The target is phage tail assembly chaperone protein (E, or 41 or 14), possibly a single domain of it.

Target sequence: MLSRESILAADDLPREEVSIPEWNGTVFVQTMTGTERDRLEAAYNKEPGKDFRARMAVATVCDETGKRLFSEKDILPLGTKSAAALDRILEVAMRLSAFTKKDVDALEGNSNASPSEDSASSSH

Starting nanobody, numbered sequentially along the chain: QVQLQESGGGLVQPGGSLRLSCAASGFAFDVTDMYWVRQAPGEGREWVSVIKFVGDRTYYADSVKGRFTIARDNVKNTLYLLMDSLKSDDTAVYYCAAAVFDFSTGRLRLHWGQGTQVTVSS

Folding the sequences together gives this model.
């Protein structure tokens, strides 16, 4: 049975090292906390797509211990950096959050299904 | 709200060409993988092509490779499918689809257009 203490102490945010040739080094990309996801959602709903690469980097880029490298103040400076470098980060961030071809594989697994029902997120 | 609207379908002779368009809004188009999927009458959906946002990498089903070309215009938020050398078995409803980040689940979710009919008369 899980306890308050065991839940709060759990290391539950996987991360992956990512090579960024444009910056001659590596960073880690980690899954988002609940707070980070809420913050991203609020910003996206207010202005869809604005600063999305930078905001995702702020929410996910960390050192080898999981400590974030950036905060909200870094969104504008990050927006001036290589789109290709930020896209490398974004691709890993989306993959770690289960943004996988498995979600696309539902297309093939639902080959007889109406597309409107299987994409029902549009109704929410 | 995610919106996808296909156009450009119609009736064409075998060997002919069509260009399909998909107008997109309500999401960050230039950081979204975009798909074409088709469904022939009485059959399941068949994946046709994808354009990935990273590097605009393109992939095609074997059945259409060399005949179809997927393209995107990130300024107009429009996806295209250029179809050449059409055959009767290309007859289907063609859907565009977008793998959009769903903040409520933290996962990508597929969003679909309403489809456009392509008919290749033999």
């Amino acid at each position: 049975m899980l306890s308050r203490e065991s839940i709060l102490a759990a290391d539950d945010l996987p991360r992956e090292e990512v090579s960024i040739p444009e910056w001659n080094g590596t960073v880690f990309v980690q899954t988002m906390t609940g707070t980070e996801r809420d913050r991203l959602e609020a910003a996206y709903n207010k202005e869809p797509g604005k600063d999305f690469r930078a905001r995702m980097a702020v929410a996910t880029v960390c050192d080898e211990t999981g400590k974030r490298l950036f905060s909200e103040k870094d969104i504008l400076p990050l927006g001036t950096k290589s789109a290709a470098a930020l896209d490398r980060i974004l691709e890993v961030a989306m993959r770690l959050s289960a943004f996988t071809k498995k979600d696309v594989d539902a297309l093939e697994g639902n080959s007889n299904a109406s597309p409107s029902e299987d994409s029902a997120s549009s109704s929410h | 709200q995610v919106q996808l609207q296909e156009s450009g379908g119609g009736l064409v002779q075998p060997g002919g060409s069509l260009r399909l368009s998909c107008a997109a809004s309500g999401f960050a188009f230039d950081v979204t993988d975009m798909y074409w999927v088709r469904q022939a009458p009485g059959e399941g959906r068949e994946w046709v092509s994808v354009i990935k946002f990273v590097g605009d990498r393109t992939y095609y089903a074997d059945s259409v490779k060399g005949r179809f070309t997927i393209a995107r215009d990130n300024v107009k938020n429009t996806l295209y499918l250029l179809m050449d050398s059409l055959k009767s078995d290309d007859t289907a409803v063609y859907y565009c689809a977008a793998a959009v980040f769903d903040f409520s689940t933290g996962r990508l979710r597929l969003h679909w257009g309403q489809g456009t009919q392509v008919t290749v008369s033999s």

All structures and outcomes here come from predicting complexes and comparing their interfaces, not from measurement.

The first mutant carries F103R and G106T in the binder's CDR3. F103 rests against target L40, E41, Y44 and F52, while G106 grazes target R37, S97 and F99. The pair is predicted to weaken binding, so the starting design remains the running best. The model cannot place this mutant reliably. A charge in a largely hydrophobic patch may be responsible, as may a branched residue replacing glycine.

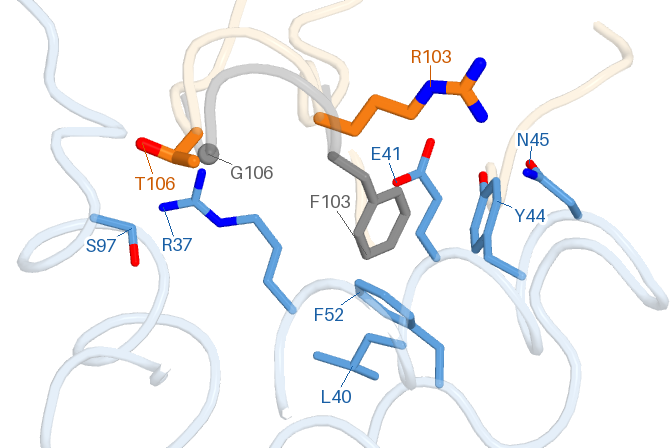
F103R and G106T laid onto the earlier pose near target R37, Y44 and S97, with old side chains gray, new ones orange and target residues blue. Throughout, dashed lines are the polar contacts of just the one model drawn; some don't hold up in repeat predictions, and the text doesn't count them.

F103I is next paired with L108F, also in CDR3, where the leucine touches target F99. Predicted binding is essentially unchanged, and neither is kept. In a shifted pose, F108 reaches target M94, F99 and K101 and forms a backbone hydrogen bond with T100, while binder I103 loses target F52. Gain and loss may cancel.

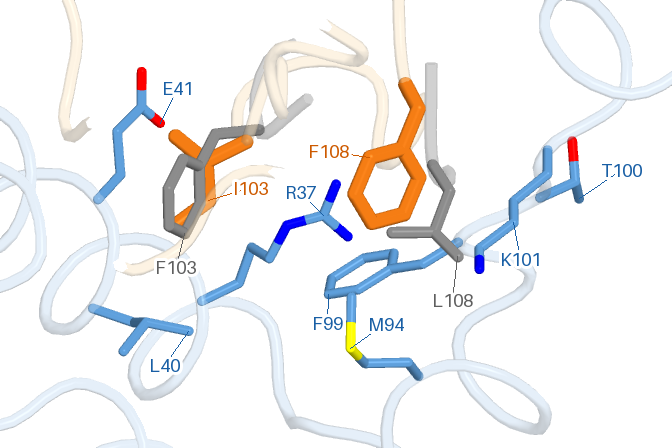
F103I and L108F beside target L40, E41, M94 and F99.

D102I and F103N replace an aspartate with no steady partner and the ring lying on the target's L40/Y44 patch. The computed effect is neutral, leaving the start in place. The pose moves and N103 only brushes the target, but I102 meets target E41 and Y44, perhaps standing in for the missing ring.

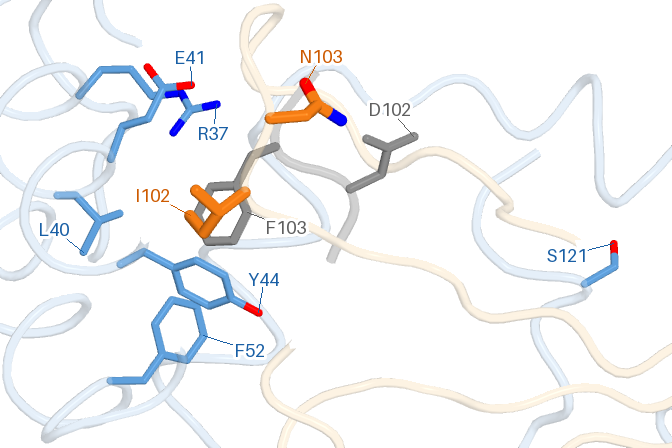
D102I and F103N near target L40, E41 and Y44.

F101L and L108W alter CDR3 residues that skim target M32 and touch target F99, respectively. By the model, this mutant is about as likely to bind as the start, and it is set aside. With the binder repositioned, L101 touches target F99 and W108 makes the contacts seen for F108, yet these additions bring no net benefit.

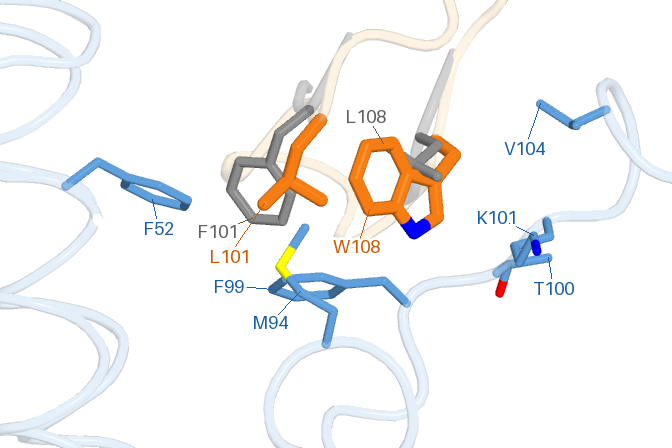
F101L and L108W near target M94, F99 and K101, with the old binder laid onto the new pose.

F101L returns with L108F and R109D. The old residues graze target M32, touch F99 and lie against S121, respectively. The combination is predicted to strengthen binding and becomes the running best. As the pose shifts, L101 and F108 both meet target F99, binder Y35 hydrogen-bonds to target E108, and D109 has no lasting contact. The previous mutant looks much the same, so the difference may lie in the smaller ring at 108 or in R109D.

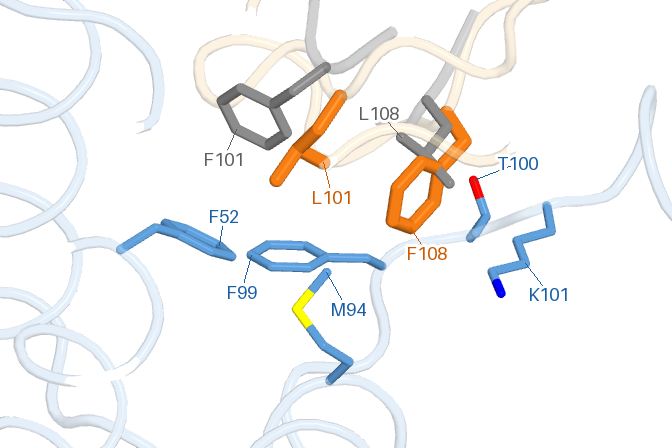
F101L and L108F around target M94, F99 and T100, with the old binder laid onto the new pose.

A28D in CDR1 comes with V54F in CDR2. A28 sits against target Y44 and P48, and V54 against target D87 and E91. The result is computed to be strongly unfavorable, and both are dropped. No dependable pose emerges. Either the added charge or the bulky ring could be hard to accommodate.

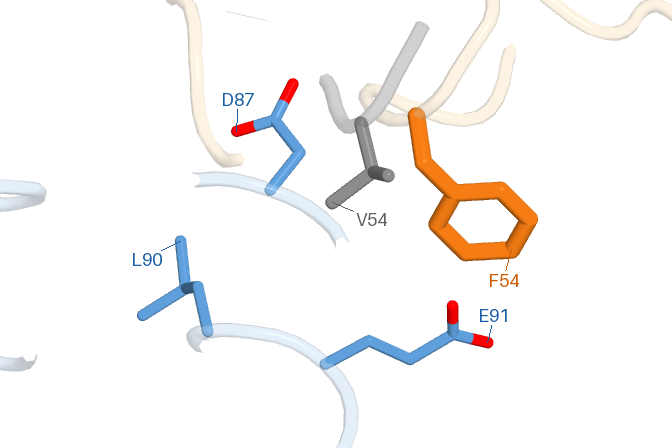
V54F beside target D87, L90 and E91.

V31M, Y59L and L101Y span the three CDRs, at residues touching target F52, P115 and F99, respectively. The model finds this mutant less likely to bind, so the running best stands. Its placement is too uncertain for contacts to explain why.

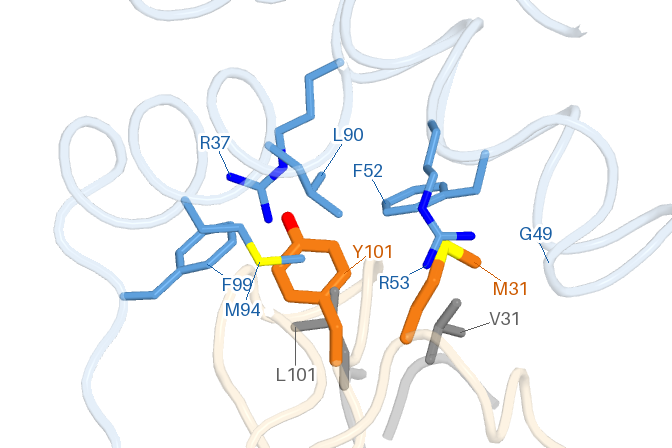
V31M and L101Y near target F52, R53 and F99.

V31I is combined with F103I. Both old residues touch target F52, and F103 also covers target L40, E41, Y44 and F99. The pair is computed to be favorable and is carried forward. I31 extends to target Y44 and G49, and the I103 backbone hydrogen-bonds to target R37. Binder L101 also gains target Y44, suggesting that aliphatic side chains share this patch well, although neither mutation is tested alone.

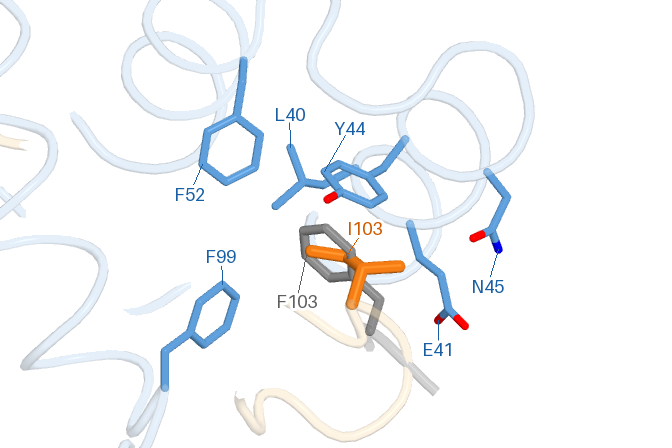
F103I among target E41, Y44, F52 and F99.

G55R and S104K add positive charges where the binder only skims the target, at D87 for the glycine and R37 and E41 for the serine. Predicted binding holds level, and neither is retained. R55 forms a salt bridge with target E91 but lies near target R88, whose repulsion may offset it. K104 stays peripheral.

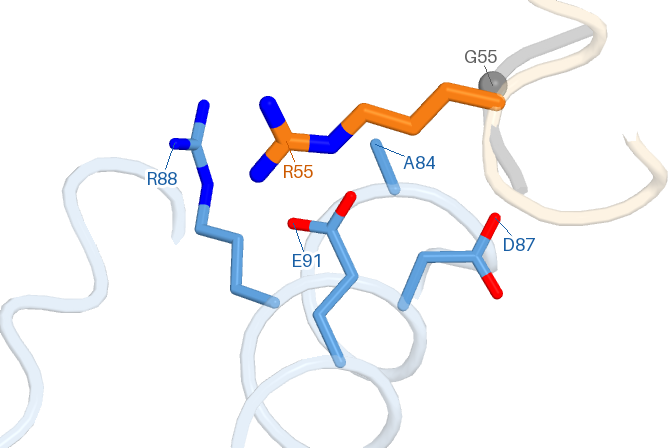
G55R near target D87, R88 and E91.

In the T32S and V54L mutant, the old threonine has no stable partner and the valine touches target D87 and E91. Binding is predicted to strengthen, making this the running best. S32 remains unengaged, while L54 adds target L90 in a shifted pose. That hydrophobic reach may outweigh losses that include the salt bridge from binder R57 to target E91.

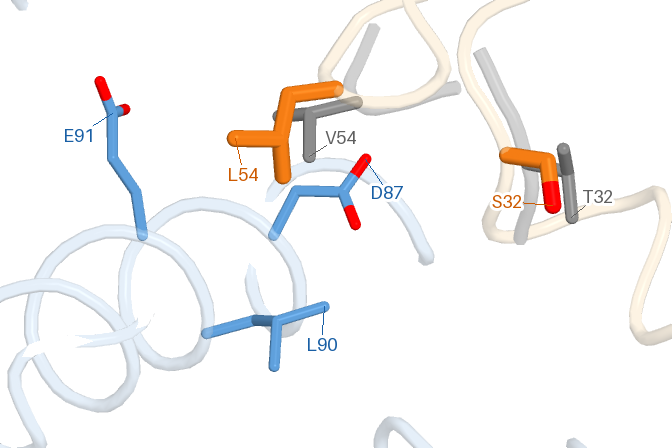
V54L and T32S, shown with target D87, L90 and E91.

K52G and I103F replace a CDR2 lysine salt-bridged to target E108 and the isoleucine on target E41, Y44 and F99. The change is computed to be unfavorable and is discarded. F103 touches more of the target, but the salt bridge disappears, the pose moves and binder Y35 no longer rests against target E108. Losses around E108 may matter more than the ring's extra reach.

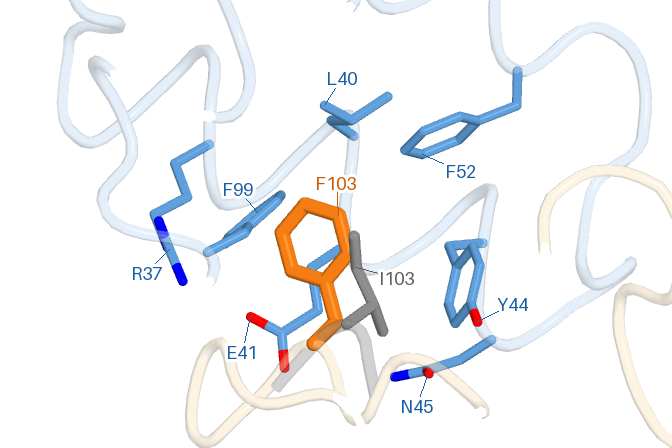
I103F against target L40, Y44, F52 and F99.

Y59V, I103L and G106N come together. Y59 touches target P115, I103 lies on the target's Y44 patch, and G106 pairs backbones with target T100. This mutant is more likely to bind, by the model, and takes over as the running best. L103 adds packing against target R37 and L40. N106 keeps the backbone pairing, touches target F99, and hydrogen-bonds to target R37 and the S97 backbone. Either could explain the gain, while V59 has no steady contact.

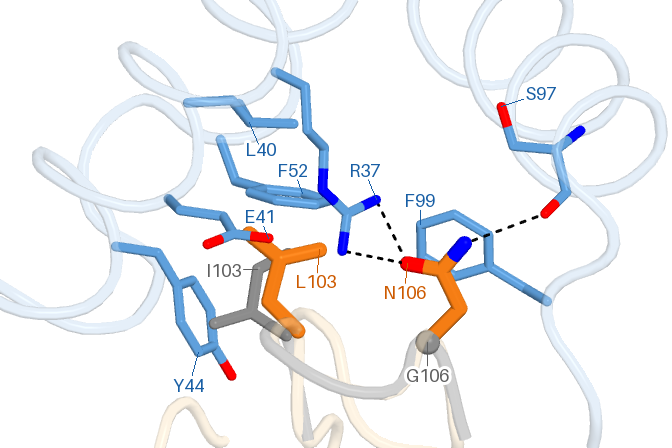
I103L and G106N beside target R37, L40, S97 and F99.

D33G and L110D change a CDR1 aspartate paired with target K101 and a CDR3 leucine lying on target V104 and L107. Weaker binding is predicted, and the running best is unchanged. In the altered pose, D110 finds a salt bridge with target K102, which apparently cannot repay the lost K101 bridge and hydrophobic contact.

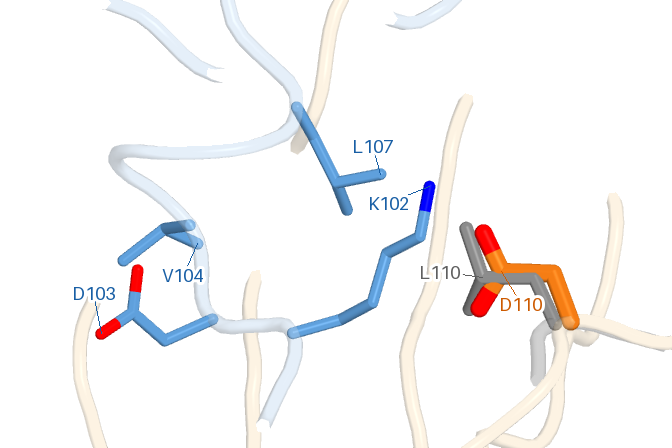
L110D near target K102, V104 and L107.

A28D is tried with N106D and L110V. A28 touches target P48, N106 bonds to target R37, S97 and T100, and L110 covers target V104 and L107. The model makes this mutant far less likely to bind, and it is dropped. D106 forms a salt bridge with target R37 but gives up S97 and F99, plausibly because an aspartate side chain cannot donate a hydrogen bond as asparagine does. Binder L103 also loses packing against target R37 and L40, while V110 keeps the leucine's partners. D28, now against target G49, may share responsibility.

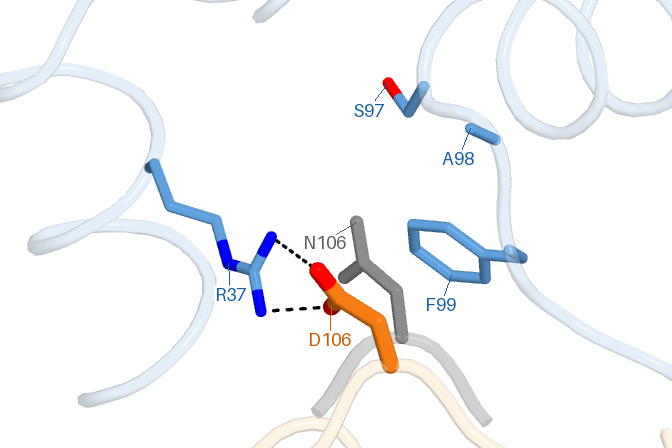
N106D among target R37, S97 and F99.

L103F and N106G restore the starting residues in place of the leucine on the target's L40/Y44 patch and the asparagine linking target R37, S97 and T100. The reversal is predicted to weaken binding and is not kept. F103 adds target F52, but G106 makes only glancing contact, so the lost hydrogen bonds are a likely cause.

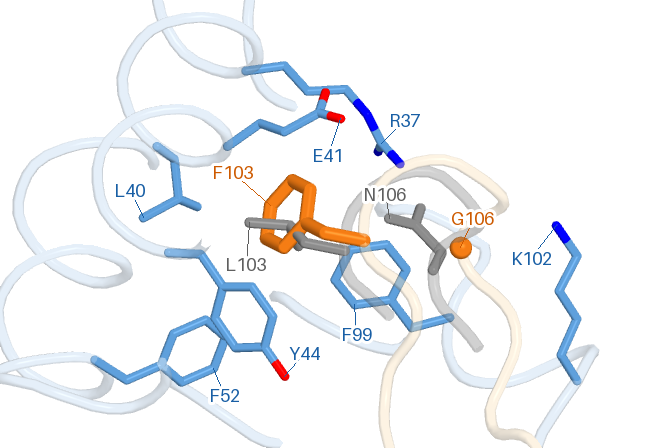
L103F and N106G near target R37, Y44, F52 and F99.

The overall best carries V31I, T32S, V54L, Y59V, F101L, F103L, G106N, L108F and R109D. It has a confidently modelled interface and is predicted to be far more likely to bind than the start.

Final sequence: QVQLQESGGGLVQPGGSLRLSCAASGFAFDISDMYWVRQAPGEGREWVSVIKFLGDRTVYADSVKGRFTIARDNVKNTLYLLMDSLKSDDTAVYYCAAAVLDLSTNRFDLHWGQGTQVTVSS

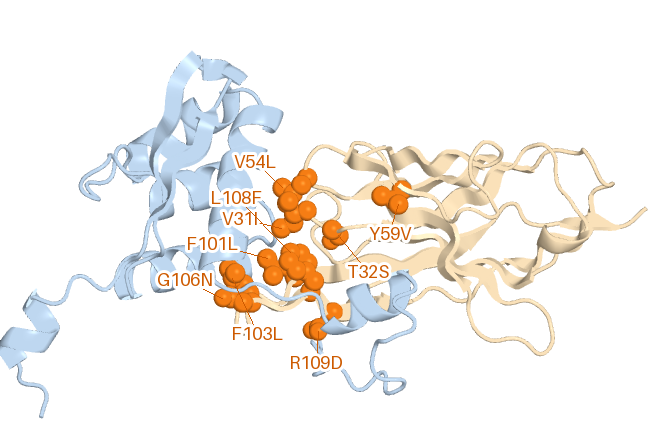
The final complex, with the target pale blue, the binder pale orange and side chains that differ from the start as orange spheres.

The predictions favor a binder whose CDR3 surrounds target F99 with hydrophobic side chains: leucines at 101 and 103, which also reach target Y44, and phenylalanine at 108, which also reaches target M94. Among them, asparagine at 106 supplies hydrogen bonds to target R37, S97 and T100. Medium-sized aliphatic residues suit binder position 31 against target F52, position 54 against L90, and position 110 against V104 and L107. Binder D30, D33 and Y35 provide polar links to target R53, K101 and E108, respectively.

Because mutations always come in groups, these preferences are inferences. The mutants the model disfavors include those with aspartate at binder 28, 106 or 110, arginine at 103, phenylalanine at 54, or glycine replacing D33 or K52. A larger ring or a new salt bridge does not reliably improve predicted binding, particularly when existing packing or hydrogen bonds are lost along the way.